The site on GMP reductase from Enterobacteriaceae poses a mixed chemical problem. A binder must satisfy the backbone of an exposed strand edge, cover a neighboring nonpolar surface, and accommodate charges of both signs around the rim. All structures and binding effects described here are computational predictions, not measurements.

Target sequence: MPIIAANMDTVGTFSMASALASFDILTAVHKHYSVEEWQAFINNSSADVLKHVMVSTGTSDADFEKTKQILDLNPALNFVCIDVANGYSEHFVQFVAKAREAWPTKTICAGNVVDW

Starting minibinder, 92 residues: SNNHSYKLILLPPLGNAKLAISFEVASKKAEIEAARRMSKILRSFSDVKRFDKKIEREIVRKAKELKKELGAKKAVVKVMDKNGKIRRYEFR

In the starting model, the binder's first strand pairs through Lys7, Ile9 and Leu11 with the backbone of target Ile108 and Ala110. Its first helix lies along the target helix spanning Glu90 to Glu101 and reaches the loop at target Tyr88. Every substitution is in the binder, and each step is compared with the running best, initially this design.

Step 1 combines Glu31Leu and Lys78Tyr. Glu31, in the first helix, forms a salt bridge with target Arg100, while Lys78, in the third strand, grazes target Met1 and Ile3. The pair is computed to be strongly unfavorable, and no reliable binding arrangement emerges. Leucine cannot pair with the arginine's charge, a plausible cause, although the bulky tyrosine may contribute.

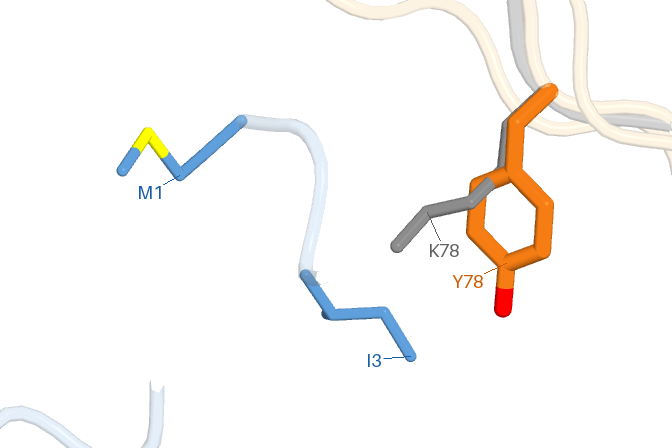
Lys78Tyr near target Met1 and Ile3, with the variant overlaid on the earlier pose, the old side chain in gray, the new one in orange and target residues in blue. In every panel, a dashed line is a polar contact in that particular model; the discussion ignores those that don't recur across predictions.

Step 2 introduces Ile9Tyr and Leu42Tyr. Ile9 sits in the paired strand against target Thr107 and Cys109, and Leu42, in the first helix, rests on target Tyr88. The computed effect is strongly unfavorable. The binder docks differently, with Tyr9 on target Ala5 and Tyr42 on target Ile3, suggesting that at least one ring does not fit the original interface.

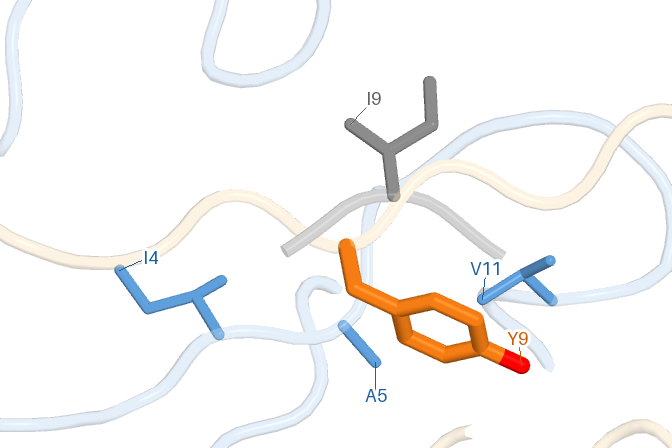
Ile9Tyr with target Ile4, Ala5 and Val11, the old binder overlaid on the variant's pose.

In step 3, His4Gln alters a loop residue with no persistent target contact, and Ile32Trp alters a helix residue that touches target Ala97. The change is computed to be essentially neutral, so the starting design remains the running best. Trp32 reaches target Val93 as well as Ala97, but binder Arg36 loses its salt bridge to target Glu90 and binder Lys28 its packing on target Glu101. These gains and losses may cancel.

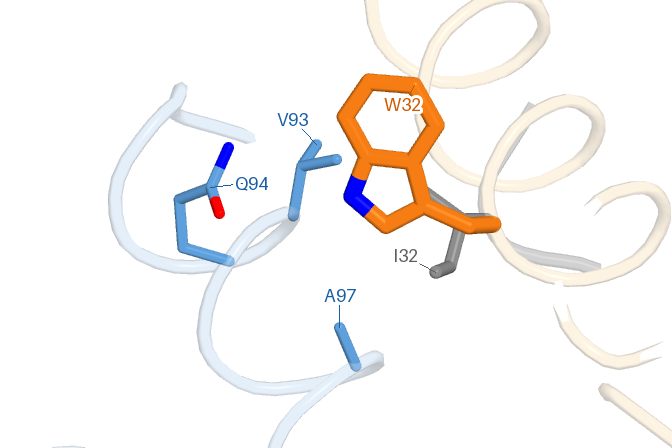
Ile32Trp beside target Val93, Gln94 and Ala97.

Step 4 pairs Leu10Phe with Ser39Thr. Leu10, in the first strand, only brushes target Tyr88, Phe92 and Ala110, while Ser39, in the helix, contacts Tyr88. This combination is computed to be favorable and becomes the running best. Phe10 packs against both target aromatic rings, and Thr39 touches target Ser89 as well as Tyr88. Binder Pro13 and Ala35 also gain contacts, with target Asn112 and Val93 respectively. The ring and the added methyl group probably fill space around Tyr88, though their contributions cannot be separated.

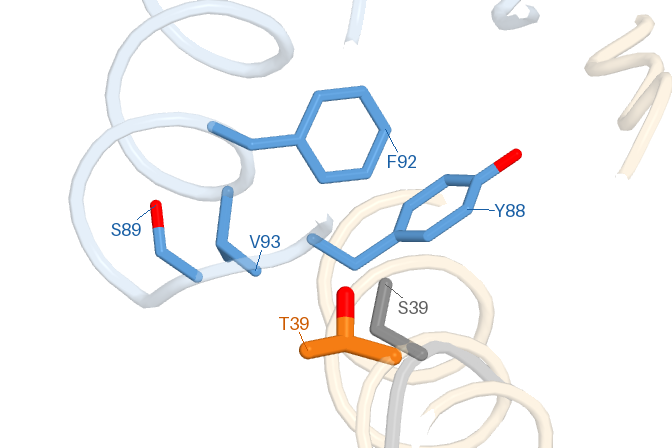
Ser39Thr with target Tyr88, Ser89, Phe92 and Val93.

Step 5 applies Phe10Tyr and Lys28His. Phe10 lies against target Tyr88 and Phe92, and Lys28, in the helix, packs on target Arg100 and forms a salt bridge with Glu101. The result is computed to be unfavorable. Tyr10 keeps both aromatic contacts, whereas His28 touches target Ala97 and Arg100 without the salt bridge. Binder Ala35 also loses contact with target Val96, and binder Lys78 its hydrogen bond to the target Met1 backbone. The missing charge pair is a likely cause, but placing a hydroxyl among nonpolar groups could also be costly.

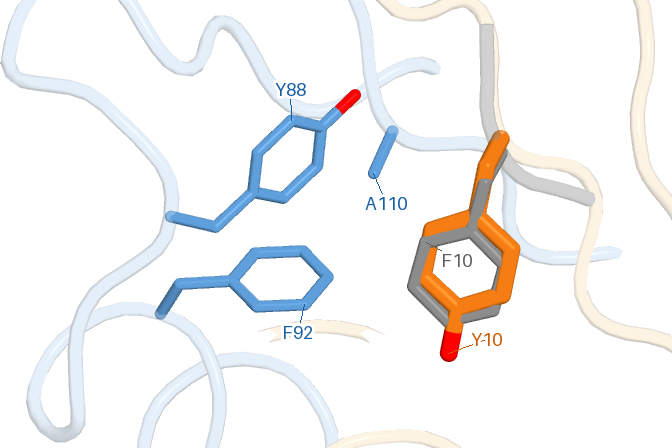
Phe10Tyr with target Tyr88, Phe92 and Ala110.

Glu31Ala and Thr39Lys make up step 6, replacing the salt-bridge partner of target Arg100 and the residue touching target Tyr88 and Ser89. Together they are computed to be strongly unfavorable, with no dependable placement of the binder. Alanine removes the charge pair, and lysine may be too long for a spot that accepts serine and threonine.

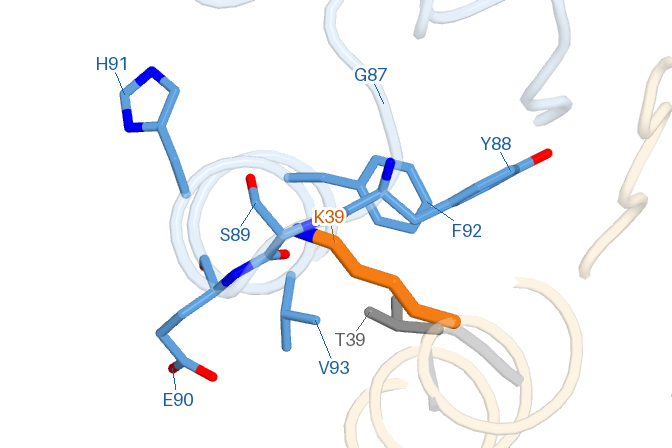
Thr39Lys beside target residues Gly87 to Val93, with the variant overlaid on the earlier pose.

Step 7 joins Glu31Ala to Leu19Ala. Leu19, in the second strand, has no lasting contact with the target, whereas Glu31 pairs with target Arg100. The computed outcome is again strongly unfavorable, and the binder's position is uncertain. Of the two, only Glu31Ala removes a direct interaction, which points toward the salt bridge, although shortening Leu19 could weaken the binder's own fold.

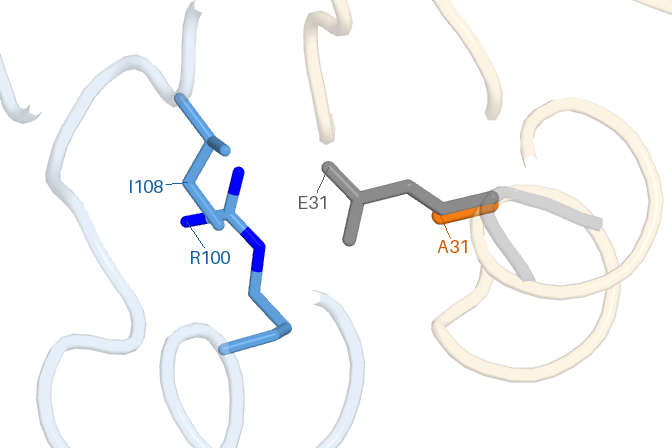
Glu31Ala near target Arg100 and Ile108, with the variant overlaid on the earlier pose.

Step 8 makes Lys18Val and Arg36Phe. Lys18, in the second strand, forms a salt bridge with target Asp9, and Arg36, in the helix, forms one with target Glu90 while packing on Val93. These substitutions are computed to be strongly unfavorable and yield no credible docked structure. Nonpolar side chains cannot compensate the two target carboxylates, which may explain the result, but neither loss is tested alone.

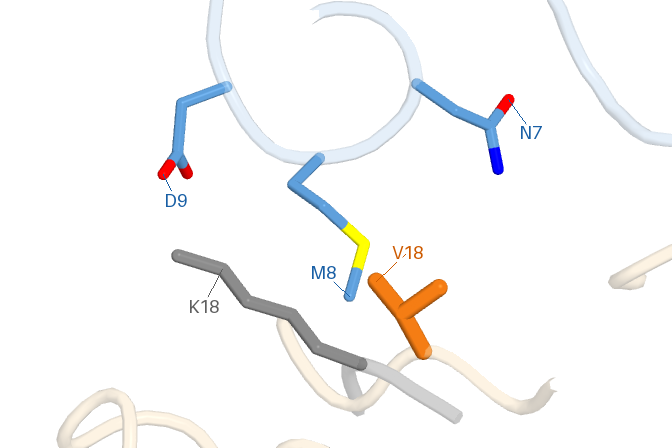
Lys18Val near target Asn7, Met8 and Asp9, with the variant overlaid on the earlier pose.

In step 9, Ile9Thr and Phe10Leu change adjacent strand residues, the first packed on target Thr107 and Cys109, the second on target Tyr88 and Phe92. The variant is computed to be strongly unfavorable. Thr9 preserves the backbone pairing and the Cys109 contact but loses Thr107, and Leu10 only skims the aromatic rings. Binder Ala35 loses target Val93 and Val96, and binder Thr39 loses target Ser89. Backbone pairing thus appears insufficient without good side-chain packing.

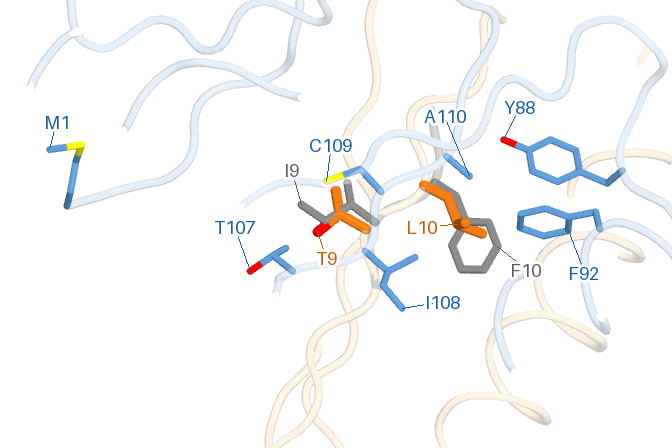
Ile9Thr and Phe10Leu with target Met1, Tyr88, Phe92 and Thr107 to Ala110.

Step 10 combines Glu31Tyr with Ala35Ser, one helical turn apart. Glu31 engages target Arg100, and Ala35 sits against target Val93 and Val96. The computed effect is strongly unfavorable. The binder relocates, placing Tyr31 on target Val11 and Met16, and Ser35 loosely near target Leu20 and Ile25. Losing the charge pair and presenting a hydroxyl to two valines could each destabilize the original arrangement.

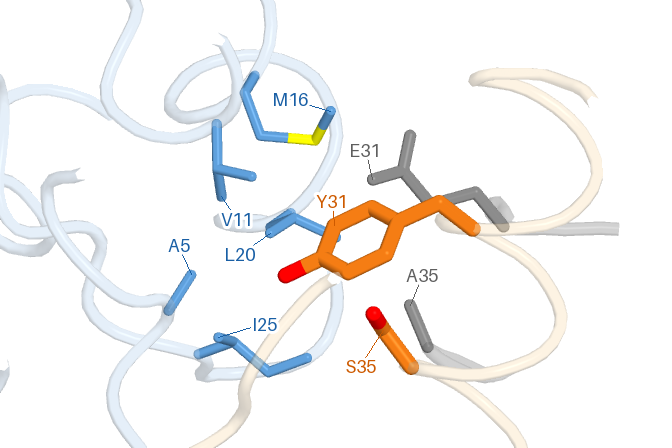
Glu31Tyr and Ala35Ser with target Ala5, Val11, Met16, Leu20 and Ile25, the old binder overlaid on the variant's pose.

Step 11 introduces Ile9Met and Glu31Ala, at the residues facing target Thr107 and Cys109 and target Arg100, respectively. This pair is computed to be strongly unfavorable, and the model settles on no trustworthy complex. Methionine lacks the branching that suits isoleucine to a strand, but Glu31Ala has fared as poorly with other partners, so little can be concluded about Met9.

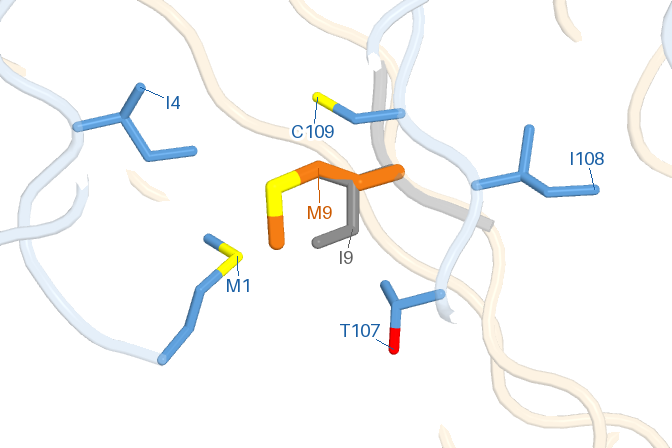
Ile9Met near target Met1, Ile4 and Thr107 to Cys109, with the variant overlaid on the earlier pose.

Step 12 consists of Leu11Ala and Thr39Gly. Leu11 packs on target Ile4 and pairs with the Ala110 backbone, while Thr39 contacts target Tyr88 and Ser89. The outcome is computed to be strongly unfavorable. In a different binding arrangement, Ala11 merely grazes target Met1, and Gly39 target Ile3 and Ile25. Both substitutions probably leave gaps in the original interface, and glycine may also loosen the helix.

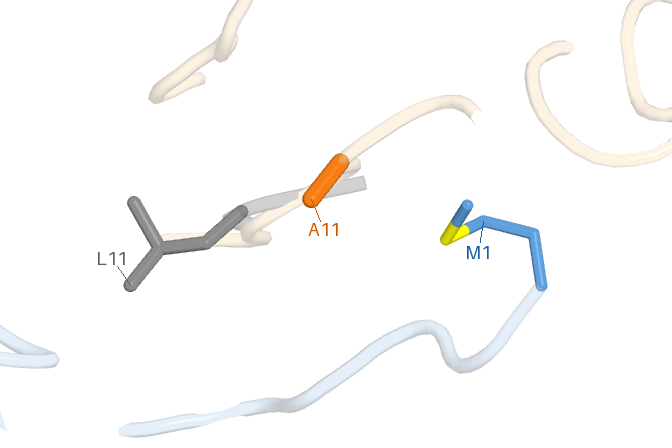
Leu11Ala near target Met1, the old binder overlaid on the variant's pose.

In step 13, Leu8Val shortens a strand residue lying on target Ile108, and Glu31Tyr replaces the partner of target Arg100. Their joint effect is computed to be strongly unfavorable. The binder shifts, leaving Val8 in marginal contact with target Ile3 and Ile4, and Tyr31 on target Met16. The resemblance to step 10 implicates position 31, without excluding a cost from valine.

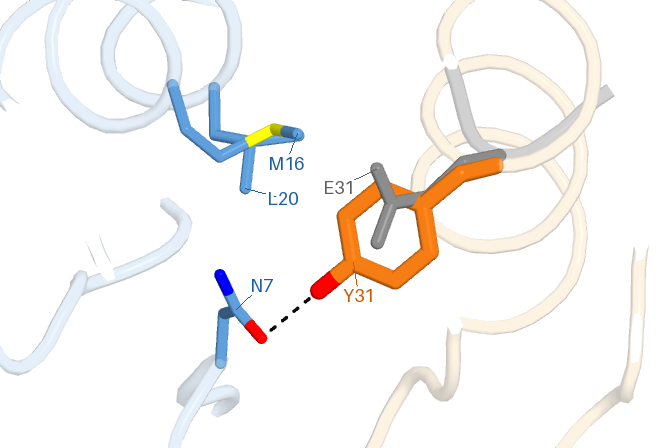
Glu31Tyr with target Asn7, Met16 and Leu20, the old binder overlaid on the variant's pose.

Step 14 pairs Pro12Lys with Ile32Val. Pro12, in the first strand, lightly touches target Tyr88, and Ile32 now packs on target Val96 and Ala97. The combination is computed to be favorable and is carried forward as the running best. Lys12 only brushes target Met8, and Val32 retains just Ala97, so their own contacts do not explain the gain. However, binder Leu11 acquires a backbone hydrogen bond to target Tyr88, and binder Pro13 moves from target Asn112 to Met8. Removing proline may let the strand settle more closely, although the valine could also contribute.

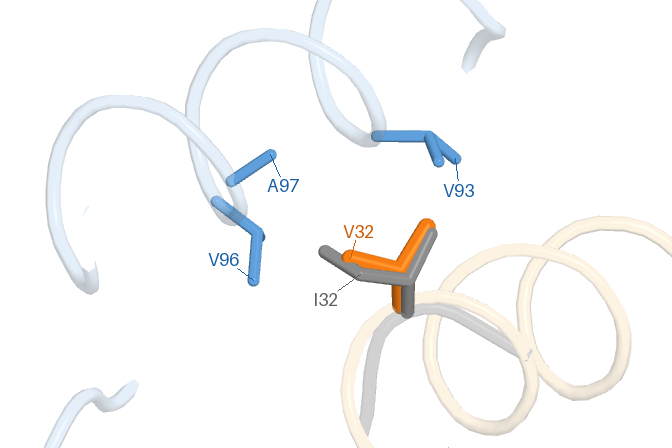
Ile32Val with target Val93, Val96 and Ala97.

Step 15 applies Leu11Tyr and Glu31Met. Leu11 is now surrounded by target Ile4, Asn7, Met8 and Cys109, and Glu31 contacts target Val96 alongside its salt bridge to Arg100. The change is computed to be strongly unfavorable, with no well-defined complex. Tyrosine may overfill the leucine's pocket, and methionine offers length comparable to glutamate's without its charge.

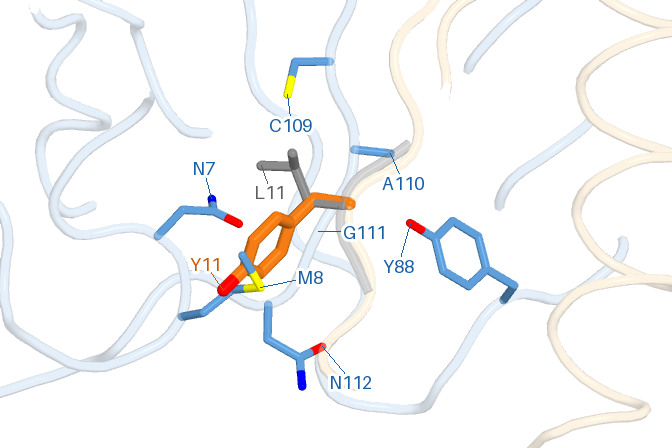
Leu11Tyr near target Asn7, Met8, Tyr88 and Cys109 to Asn112, with the variant overlaid on the earlier pose.

Step 16 makes Lys12Asp and Ser22Trp. Lys12 lightly contacts target Met8, and Ser22, in the second strand, lightly contacts target Met1. The computed result is strongly unfavorable. The binder adopts another position, in which neither new residue holds a consistent target contact. The contacts offer little explanation, though aspartate might be repelled by target Asp9 and tryptophan might crowd the target's N-terminus.

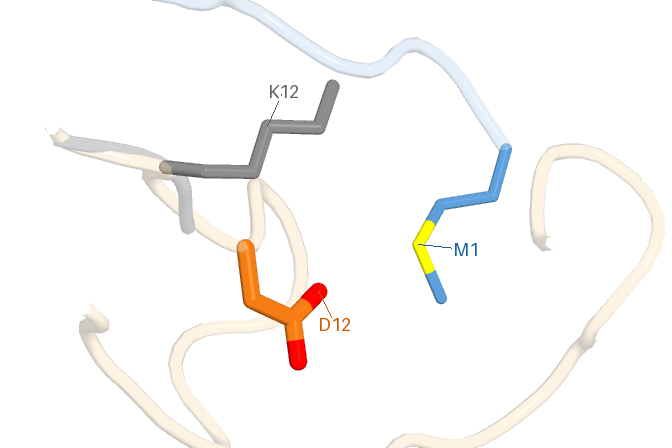
Lys12Asp with target Met1, the old binder overlaid on the variant's pose.

The best design overall comes from step 14 and carries Leu10Phe, Pro12Lys, Ile32Val and Ser39Thr. Its interface is modelled with confidence, and its predicted binding is far more favorable than that of the starting design.

Final sequence: SNNHSYKLIFLKPLGNAKLAISFEVASKKAEVEAARRMTKILRSFSDVKRFDKKIEREIVRKAKELKKELGAKKAVVKVMDKNGKIRRYEFR

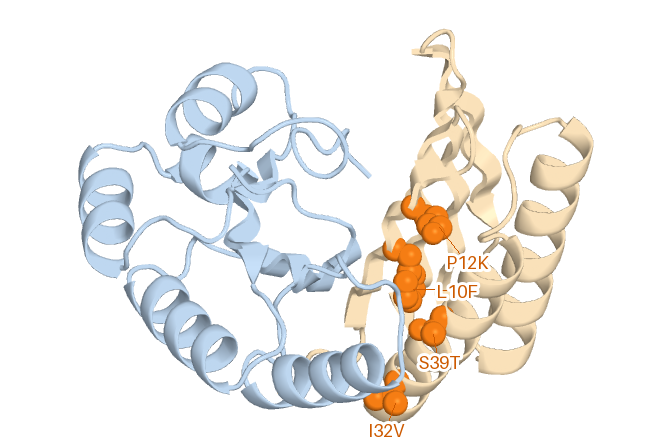
The whole final complex, with the target in pale blue, the binder in pale orange and side chains that differ from the start as orange spheres.

For this target, the predictions favor a binder strand paired with target Ile108 and Ala110 and lined with well-fitting nonpolar side chains: leucine at binder positions 8 and 11, isoleucine at 9, and phenylalanine at 10 against target Tyr88 and Phe92. On the binder helix they favor compact residues, with Ala35 against target Val93 and Val96, and Thr39 and Leu42 at target Tyr88. Position 32 appears tolerant of different nonpolar sizes, and position 12 may benefit from not being proline.

Around this core, the predictions favor complementary charges: binder Lys18, Lys28, Arg36 and Glu31 opposite target Asp9, Glu101, Glu90 and Arg100, respectively. Glu31 has the most consistent support, since every variant lacking it is computed to be strongly unfavorable, although each also carries another substitution. With the same caution about paired changes, the predictions argue against removing these charges, placing tyrosine at 9 or 11, trimming the packed strand residues, or putting lysine or glycine at 39.